The target is the BAG domain of BAG family molecular chaperone regulator 1B from Schizosaccharomyces pombe. The binder, an antibody Fv, meets it at a mostly helical site where charged side chains mingle with leucines.

Target sequence: IEAYIDELQQDLVPKIEAFCQSSPASAQDVQDLHTRLSETLLARMIKLDAVNVEDDPEARLKRKEAIRLSQQYLSKLDSTK

Starting Fv: VH: QVQLQESGPGLVKPSETLSLTCTVSGFSISGYHLHWVRQAPGKGLEWLGVIYSSGSTRYNTPFTSRLTISVDTSKNQFSLKLSSVTAADTAVYYCARIDDSYFDHWGQGTLVTVSS VL: EIVLTQSPDFQSVTPKEKVTITCRASQSVLDWLHWYQQKPDQSPKLLIKHATTLQSGIPSRFSGSGSGTDFTLTINSLEAEDAATYYCQQSYRYPDTFGQGTKLEIK

Backbone model:
């Protein structure tokens, strides 16, 4: 769980932020980058959701928070024109 | 340990359909994107297409009418079908894994020869 | 489609020398440019992701630089095991494309 958050913040989040701040050259470029970033984030969320935490309430809470954080970034991607 | 293994017939007749399977182990396919890339003998790499973990697909433009990429999650397998093949489709075919936009793991490749 | 042009196509090099391979894109790909190594009869192996980031397990003698349209892969002190063909790949716009390759041989 903590490795997921570290990878998200160190690797993927900087790219999401750069996409949201940038002005890509064309609408196709915007759509292609949005697709690549959102599919990457969704795939990582699927992997996180598959982690077994059934006997660890603290780990279950951290997974829920990591999923919520990931959903916030997914919404940020979708709101960027 | 992550492994991808291509399998299928090594010889296909012109005009027929090339069918390949990529069997994966050491990871769940639901968390990754799978790509097919090929390399003609002595030539460079050519991207064929991707199937995302969401089930969406994208194909390289020359192949949009001939190429199908699919997944069978119950078997941990991905498939490629390329219809109406010619000698120009002779190549080593690779499946490759990604959860970003770069290919971090590749299968060993399988040579497919299109010949009469 | 974005064309990636590598230079040189072929280079014969002496061990311990510095080797520079370039990749030029027909339009900006920002930093969505990746480098692969392919040894004879082997599948490609990822070296550098997103122009500059070294893949885990890859020796530190490999480095990448550049952004936009001009990119460089550097091998700071060539070793015999680095004899291979090197490819750049962009993932900025569909379809993904590769450079034509740069073959390195040891003198």
């Amino acid at each position: 769980i903590e490795a997921y958050i570290d990878e998200l913040q160190q690797d993927l989040v900087p790219k999401i932020e750069a996409f949201c701040q940038s002005s890509p050259a064309s609408a196709q470029d915007v759509q292609d980058l949005h697709t690549r970033l959102s599919e990457t984030l969704l795939a990582r969320m699927i992997k996180l959701d598959a982690v077994n935490v059934e006997d660890d309430p603290e780990a279950r809470l951290k997974r829920k928070e990591a999923i919520r954080l990931s959903q916030q970034y997914l919404s940020k991607l979708d709101s960027t024109k | 340990q992550v492994q991808l293994q291509e399998s299928g017939p090594g010889l296909v007749k012109p005009s027929e359909t090339l069918s390949l399977t990529c069997t994966v182990s050491g990871f769940s396919i639901s968390g990754y994107h799978l790509h097919w890339v090929r390399q003609a003998p002595g030539k460079g790499l050519e991207w064929l297409g991707v199937i995302y973990s969401s089930g969406s697909t994208r194909y390289n433009t020359p192949f949009t009418s001939r190429l199908t990429i699919s997944v069978d999650t119950s078997k941990n397998q991905f498939s490629l079908k390329l219809s109406s093949v010619t000698a120009a489709d002779t190549a080593v075919y690779y499946c490759a894994r990604i959860d970003d936009s770069y290919f971090d793991h590749w299968g060993q490749g399988t040579l497919v020869t299109v010949s009469s | 489609e974005i064309v990636l042009t590598q230079s040189p196509d072929f280079q014969s090099v002496t061990p311990k020398e510095k080797v520079t391979i370039t990749c030029r894109a027909s339009q900006s790909v920002l930093d969505w440019l990746h480098w692969y190594q392919q040894k004879p009869d082997q599948s490609p192996k990822l070296l550098i992701k997103h122009a500059t980031t070294l893949q885990s397990g890859i020796p530190s003698r490999f480095s990448g630089s550049g952004s936009g349209t001009d990119f460089t892969l550097t091998i700071n002190s060539l070793e015999a095991e680095d004899a291979a063909t090197y490819y750049c790949q962009q993932s900025y716009r569909y379809p993904d494309t590769f450079g034509q390759g740069t073959k390195l041989e040891i003198k």

Numbering runs sequentially along each chain. All structures and binding changes described here are computational predictions rather than experimental observations.

Initially, the heavy chain covers target Thr35, Glu39, Thr40 and Lys47, and the light chain covers Lys15, Ser26, Asp29, Leu33, Arg36 and Leu37. Both reach target Asp32. Each variant is built on and compared with the incumbent, the best design so far.

## Variant 1

Heavy-chain D100L with light-chain Y92L is predicted to boost binding, and both mutations are kept. Heavy-chain Asp100 in CDR-H3 sits near target Asp11; leucine preserves its packing against Thr40 while plausibly easing charge repulsion, although heavy-chain Asp99 now approaches that same acid. In CDR-L3, Leu92 only grazes target Asp29 and Leu33, where tyrosine packs. Neither mutation can be credited alone.

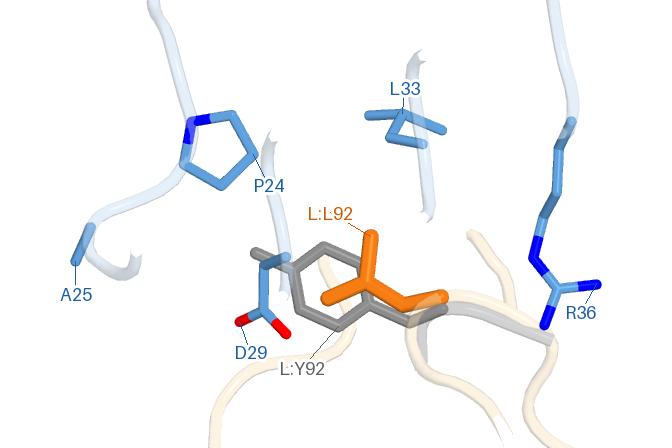
Light-chain Y92L near target Asp29, Leu33 and Arg36, with the old side chain gray, the new one orange and target residues blue. Only one of the repeated predictions is pictured each time, with dashes for its possible hydrogen bonds; some don't hold up in repeat predictions, and the text doesn't count them.

## Variant 2

With heavy-chain L34W and S56R, predicted binding is essentially unchanged, so the incumbent stays. Arg56 in CDR-H2 turns a glancing contact with target Glu39 into a salt bridge, while position 34 has no stable target contact either way. Heavy-chain Asp99 loses its backbone hydrogen bond to target Thr40, perhaps offsetting the bridge.

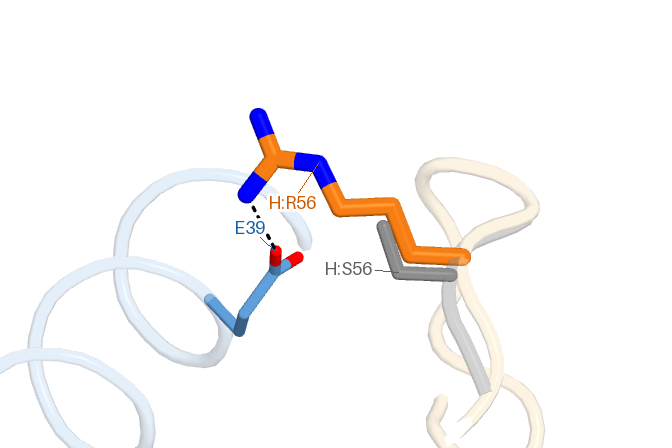
Heavy-chain S56R beside target Glu39.

## Variant 3

Combining heavy-chain Y52F and S56R with light-chain V29I and R93S is predicted to be neutral, and none is retained. Heavy-chain Phe52 rests against target Thr35 and Glu39 as tyrosine does, but Arg56 only brushes them. Light-chain Ser93 trades arginine's contacts with target Ser26, Gln28 and Asp29 for hydrogen bonds to Asp29 and Asp32, possibly an even exchange. Light-chain position 29 stays off the interface.

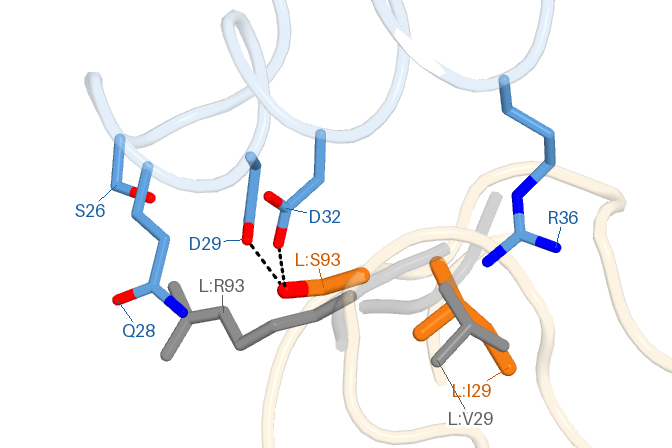
Light-chain R93S and V29I with target Ser26, Gln28, Asp29 and Asp32.

## Variant 4

Heavy-chain Y52F with light-chain V29I, Q55L and R93S leaves predicted binding about the same, and the incumbent stands. Light-chain Ser93 now lies against target Asp29 and Asp32 without arginine's salt bridge, while heavy-chain Arg58 gains a hydrogen bond to target Thr35, which may compensate. Heavy-chain Phe52 keeps tyrosine's packing, and light-chain positions 29 and 55 make no lasting contact.

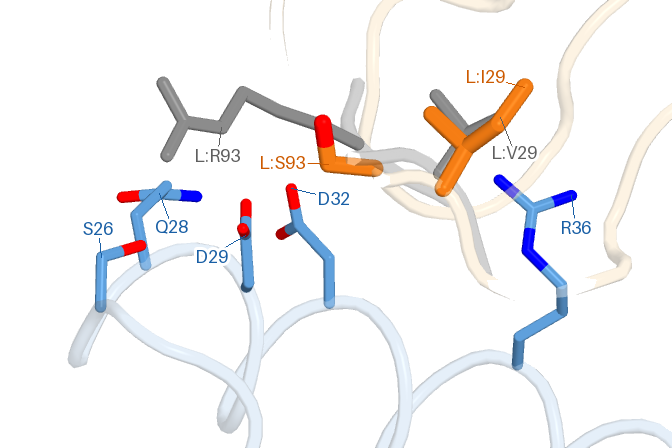
Light-chain R93S and V29I with target Asp29, Asp32 and Arg36.

## Variant 5

Heavy-chain Y52F, S56R and I98T with light-chain R93S give a better predicted binder, which becomes the incumbent. Heavy-chain Arg56 bridges to target Glu39, Phe52 maintains the ring packing, and light-chain Ser93 hydrogen-bonds to target Asp29 and Asp32. This differs from variant 3 only in having heavy-chain Thr98 and light-chain Val29. Neither steadily touches the target, so their influence is presumably indirect.

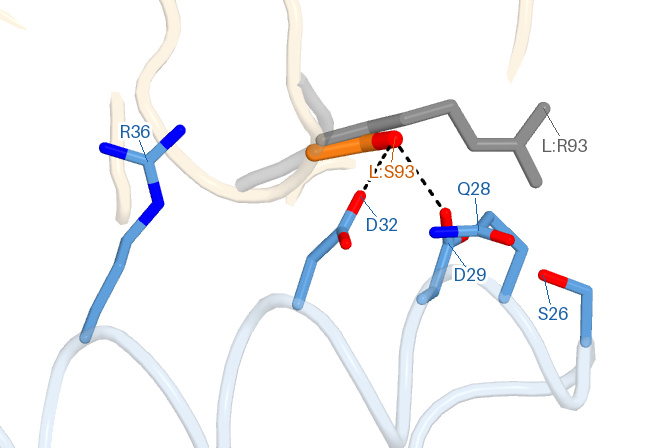
Light-chain R93S near target Ser26, Asp29 and Asp32.

## Variant 6

Heavy-chain D99T and L100N with light-chain L92Y are predicted to diminish binding and are dropped. Heavy-chain Thr99 gives up aspartate's salt bridge to target Arg44 and backbone hydrogen bond to Thr40. Heavy-chain Asn100 exchanges packing against target Thr40 for a hydrogen bond to Asp11, and light-chain Tyr92 adds contact with target Leu33. The gains apparently fall short of the CDR-H3 losses.

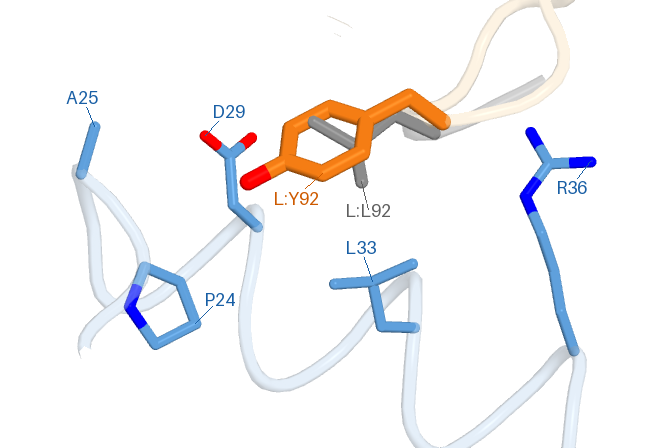
Light-chain L92Y beside target Asp29, Leu33 and Arg36.

## Variant 7

Heavy-chain T98G and D99G are predicted to be neutral together, leaving the incumbent in place. Position 98 remains out of contact. Gly99 loses the bonds to target Thr40 and Arg44 but removes a negative charge near Asp11. Heavy-chain Tyr32 and His33 also gain hydrogen bonds to the target, so the Arg44 bridge appears replaceable.

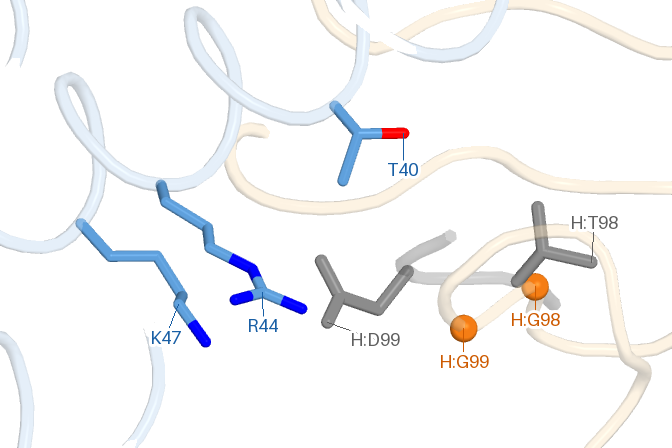
Heavy-chain D99G and T98G with target Thr40, Arg44 and Lys47.

## Variant 8

With heavy-chain S54N and D99S plus light-chain S91E and L92Q, predicted binding is reduced, and the set is discarded. The pose shifts, and target Glu39 loses its hydrogen bond from heavy-chain position 54, its packing with Phe52 and its bridge to Arg56, a plausible cost. Heavy-chain Ser99 holds target Arg44 by a hydrogen bond instead of a salt bridge. Light-chain Glu91 keeps the backbone bond to target Arg36, while light-chain Gln92 leaves target Asp29.

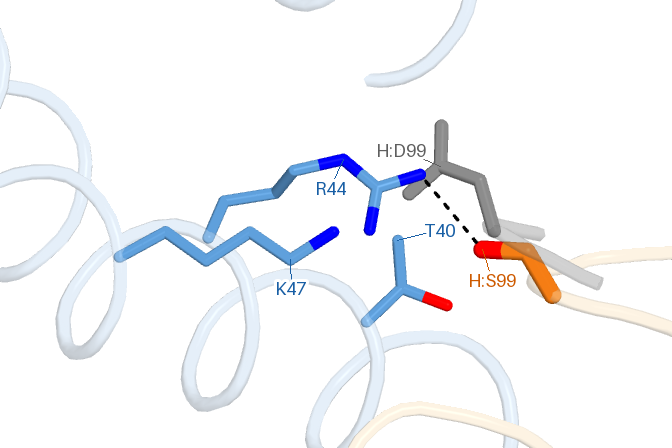
Heavy-chain D99S near target Thr40, Arg44 and Lys47.

## Variant 9

Heavy-chain F52K, S54Y and S101D make a poorer predicted binder, so the incumbent remains. Lys52 gains a salt bridge to target Glu39 but sacrifices the ring's contact with target Thr35. Tyr54 reaches target Ile46 in place of hydrogen-bonding to Glu39, and Asp101 loses a marginal contact with target Arg36. An aromatic ring and a small hydroxyl may suit this patch better than additional charge.

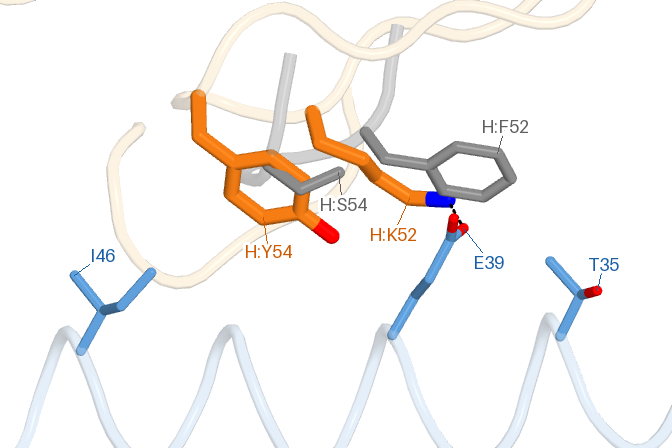
Heavy-chain F52K and S54Y with target Thr35, Glu39 and Ile46.

## Variant 10

Heavy-chain H33R with light-chain Y94H is predicted to be strongly deleterious and is not adopted. Where histidine packs against target Glu39, heavy-chain Arg33 forms new hydrogen bonds but puts positive charge beside target Arg36. Light-chain His94 loses tyrosine's packing against that same arginine, and the heavy-chain Arg56 bridge disappears. Repulsion and lost packing may both contribute.

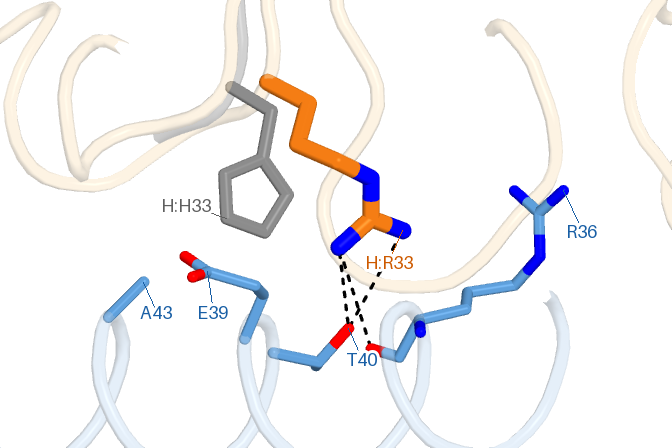
Heavy-chain H33R among target Arg36, Glu39 and Thr40.

## Variant 11

Heavy-chain H33N and F52Y with light-chain S93R improve predicted binding, giving a new incumbent. Restored light-chain Arg93 regains target Ser26, Gln28 and the Asp29 salt bridge, and adds a backbone hydrogen bond to Arg36. Heavy-chain Asn33 touches target Glu39 more lightly than histidine, Tyr52 packs much like phenylalanine, and Tyr32 gains a hydrogen bond to target Lys47. Together these changes seem to outweigh losing heavy-chain Arg58's bridge to target Asp32.

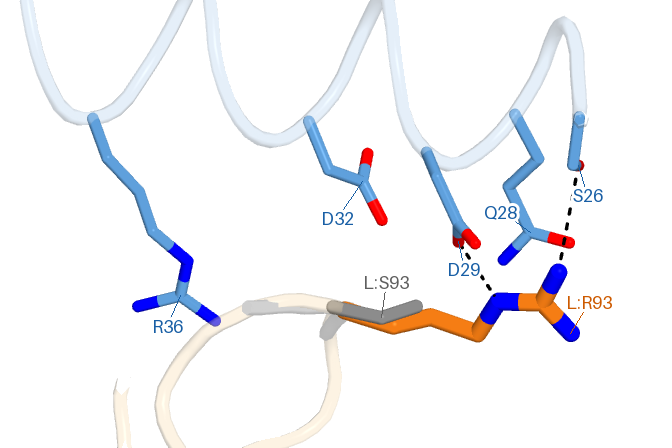
Light-chain S93R with target Ser26, Gln28, Asp29 and Arg36.

## Variant 12

Heavy-chain N33H and Y52F are predicted to diminish binding, and neither is kept. His33 again packs against target Glu39, Phe52 keeps the ring contacts, and the heavy-chain Arg58 bridge returns. However, hydrogen bonds vanish between heavy-chain Tyr32 and target Lys47, and between light-chain Arg93 and target Arg36. The comparison favors Asn33 and Tyr52 as a pair, perhaps through their effects elsewhere.

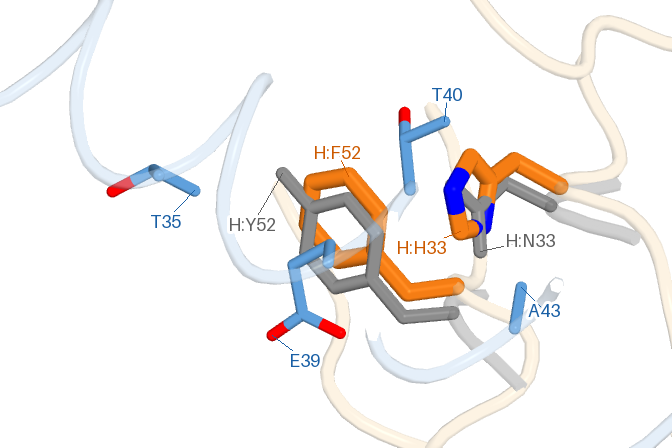
Heavy-chain Y52F and N33H near target Thr35, Glu39 and Thr40.

## Variant 13

With light-chain Q27N, H50D, S91E and Y94E, predicted binding is sharply reduced, and the incumbent holds. The original residues contact target Lys15, Asp29, Asp32, Thr35 and Arg36. The variant cannot be placed reliably on the target, so its contacts offer no explanation. Three added acids may be poorly tolerated on a chain facing target Asp29 and Asp32.

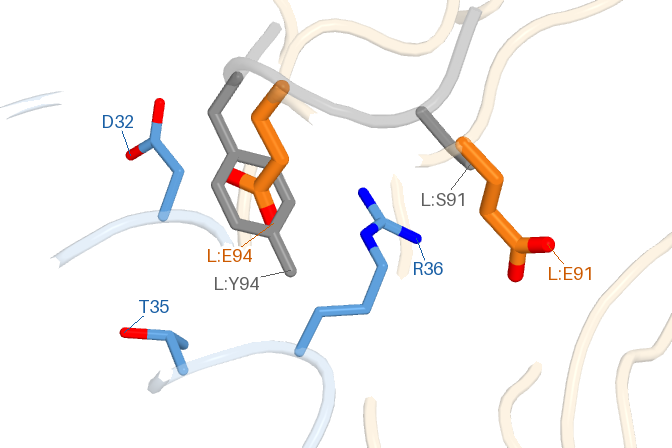
Light-chain Y94E and S91E with target Asp32, Thr35 and Arg36.

## Variant 14

Heavy-chain Y32D, N33Y and Y52R yield a far poorer predicted binder and are set aside. Heavy-chain Asp32 loses tyrosine's hold on target Lys47 despite its complementary charge. The bulkier Tyr33 engages target Arg36 and Glu39, while Arg52 bridges to target Glu39 but leaves Thr35. The pose shifts and heavy-chain Ser53 and Ser54 lose contacts, suggesting that the new interactions disturb the wider fit.

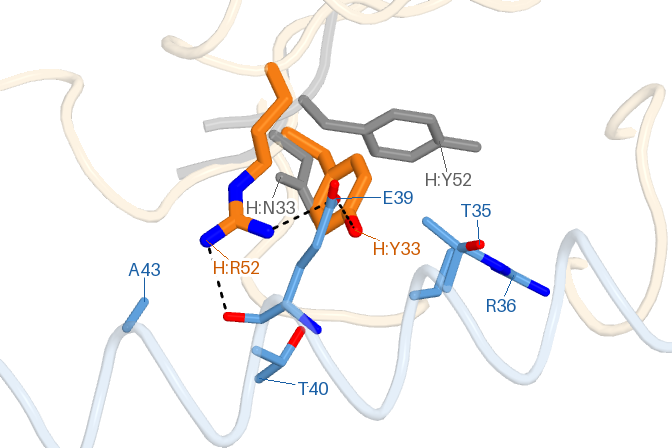
Heavy-chain Y52R and N33Y near target Thr35, Arg36 and Glu39, with the old binder laid onto the new pose.

## Variant 15

Heavy-chain G31Y with light-chain W32D is predicted to diminish binding greatly, and the incumbent is retained. Heavy-chain Tyr31 packs against target Ile46, Lys47 and Ala50, a patch glycine scarcely reaches. Light-chain Asp32 bridges to target Lys15 but abandons tryptophan's packing against Leu33 and Leu37. Uncovering those leucines is a likely cost, though the mutations are not tested separately.

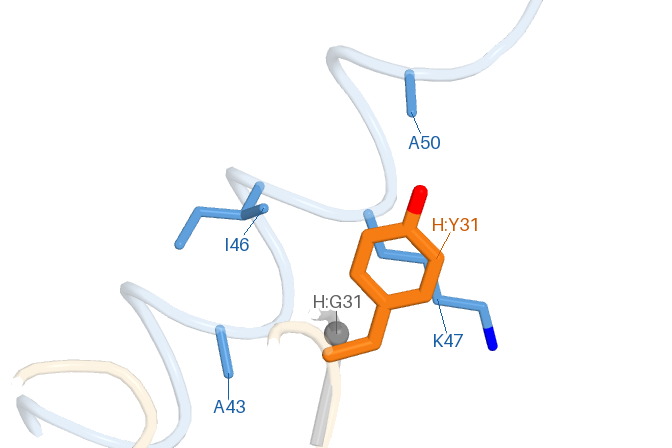
Heavy-chain G31Y beside target Ile46, Lys47 and Ala50.

## The resulting design

Variant 11 is the best overall and a far better predicted binder than the starting Fv. It carries heavy-chain H33N, S56R, I98T and D100L, plus light-chain Y92L.

Final Fv: VH: QVQLQESGPGLVKPSETLSLTCTVSGFSISGYNLHWVRQAPGKGLEWLGVIYSSGRTRYNTPFTSRLTISVDTSKNQFSLKLSSVTAADTAVYYCARTDLSYFDHWGQGTLVTVSS VL: EIVLTQSPDFQSVTPKEKVTITCRASQSVLDWLHWYQQKPDQSPKLLIKHATTLQSGIPSRFSGSGSGTDFTLTINSLEAEDAATYYCQQSLRYPDTFGQGTKLEIK

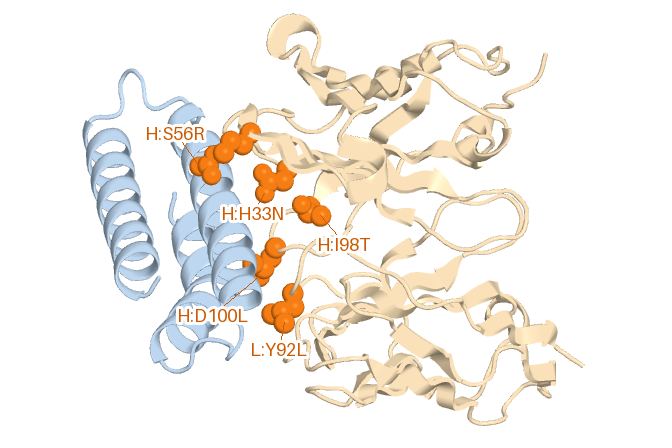
The final complex, with the target pale blue, the binder pale orange and side chains that differ from the start as orange spheres.

On the light chain, the predictions favor a large aromatic, Trp32, over target Leu33 and Leu37, with Asp31 and His50 beside target Lys15. They favor surrounding target Arg36 with an acid at light-chain 96, a tyrosine at 94 and backbone hydrogen bonds from 91 to 93. Light-chain Arg93 complements target Asp29, although serine is tolerated in some combinations.

On the heavy chain, they favor meeting target Glu39 with an aromatic at 52, a small hydrogen-bond donor at 54 and arginine at 56. They also favor Tyr32 against target Lys47, a compact neutral residue at 33 paired with Tyr52, and leucine at 100 against target Thr40. Heavy-chain Asp99 bridges to target Arg44 but appears less essential.

Because every variant combines mutations, these preferences remain inferences. The predictions argue against placing like charges near target Asp11 or Arg36, loading the light-chain loops with acids, and trading aromatic packing for a new salt bridge.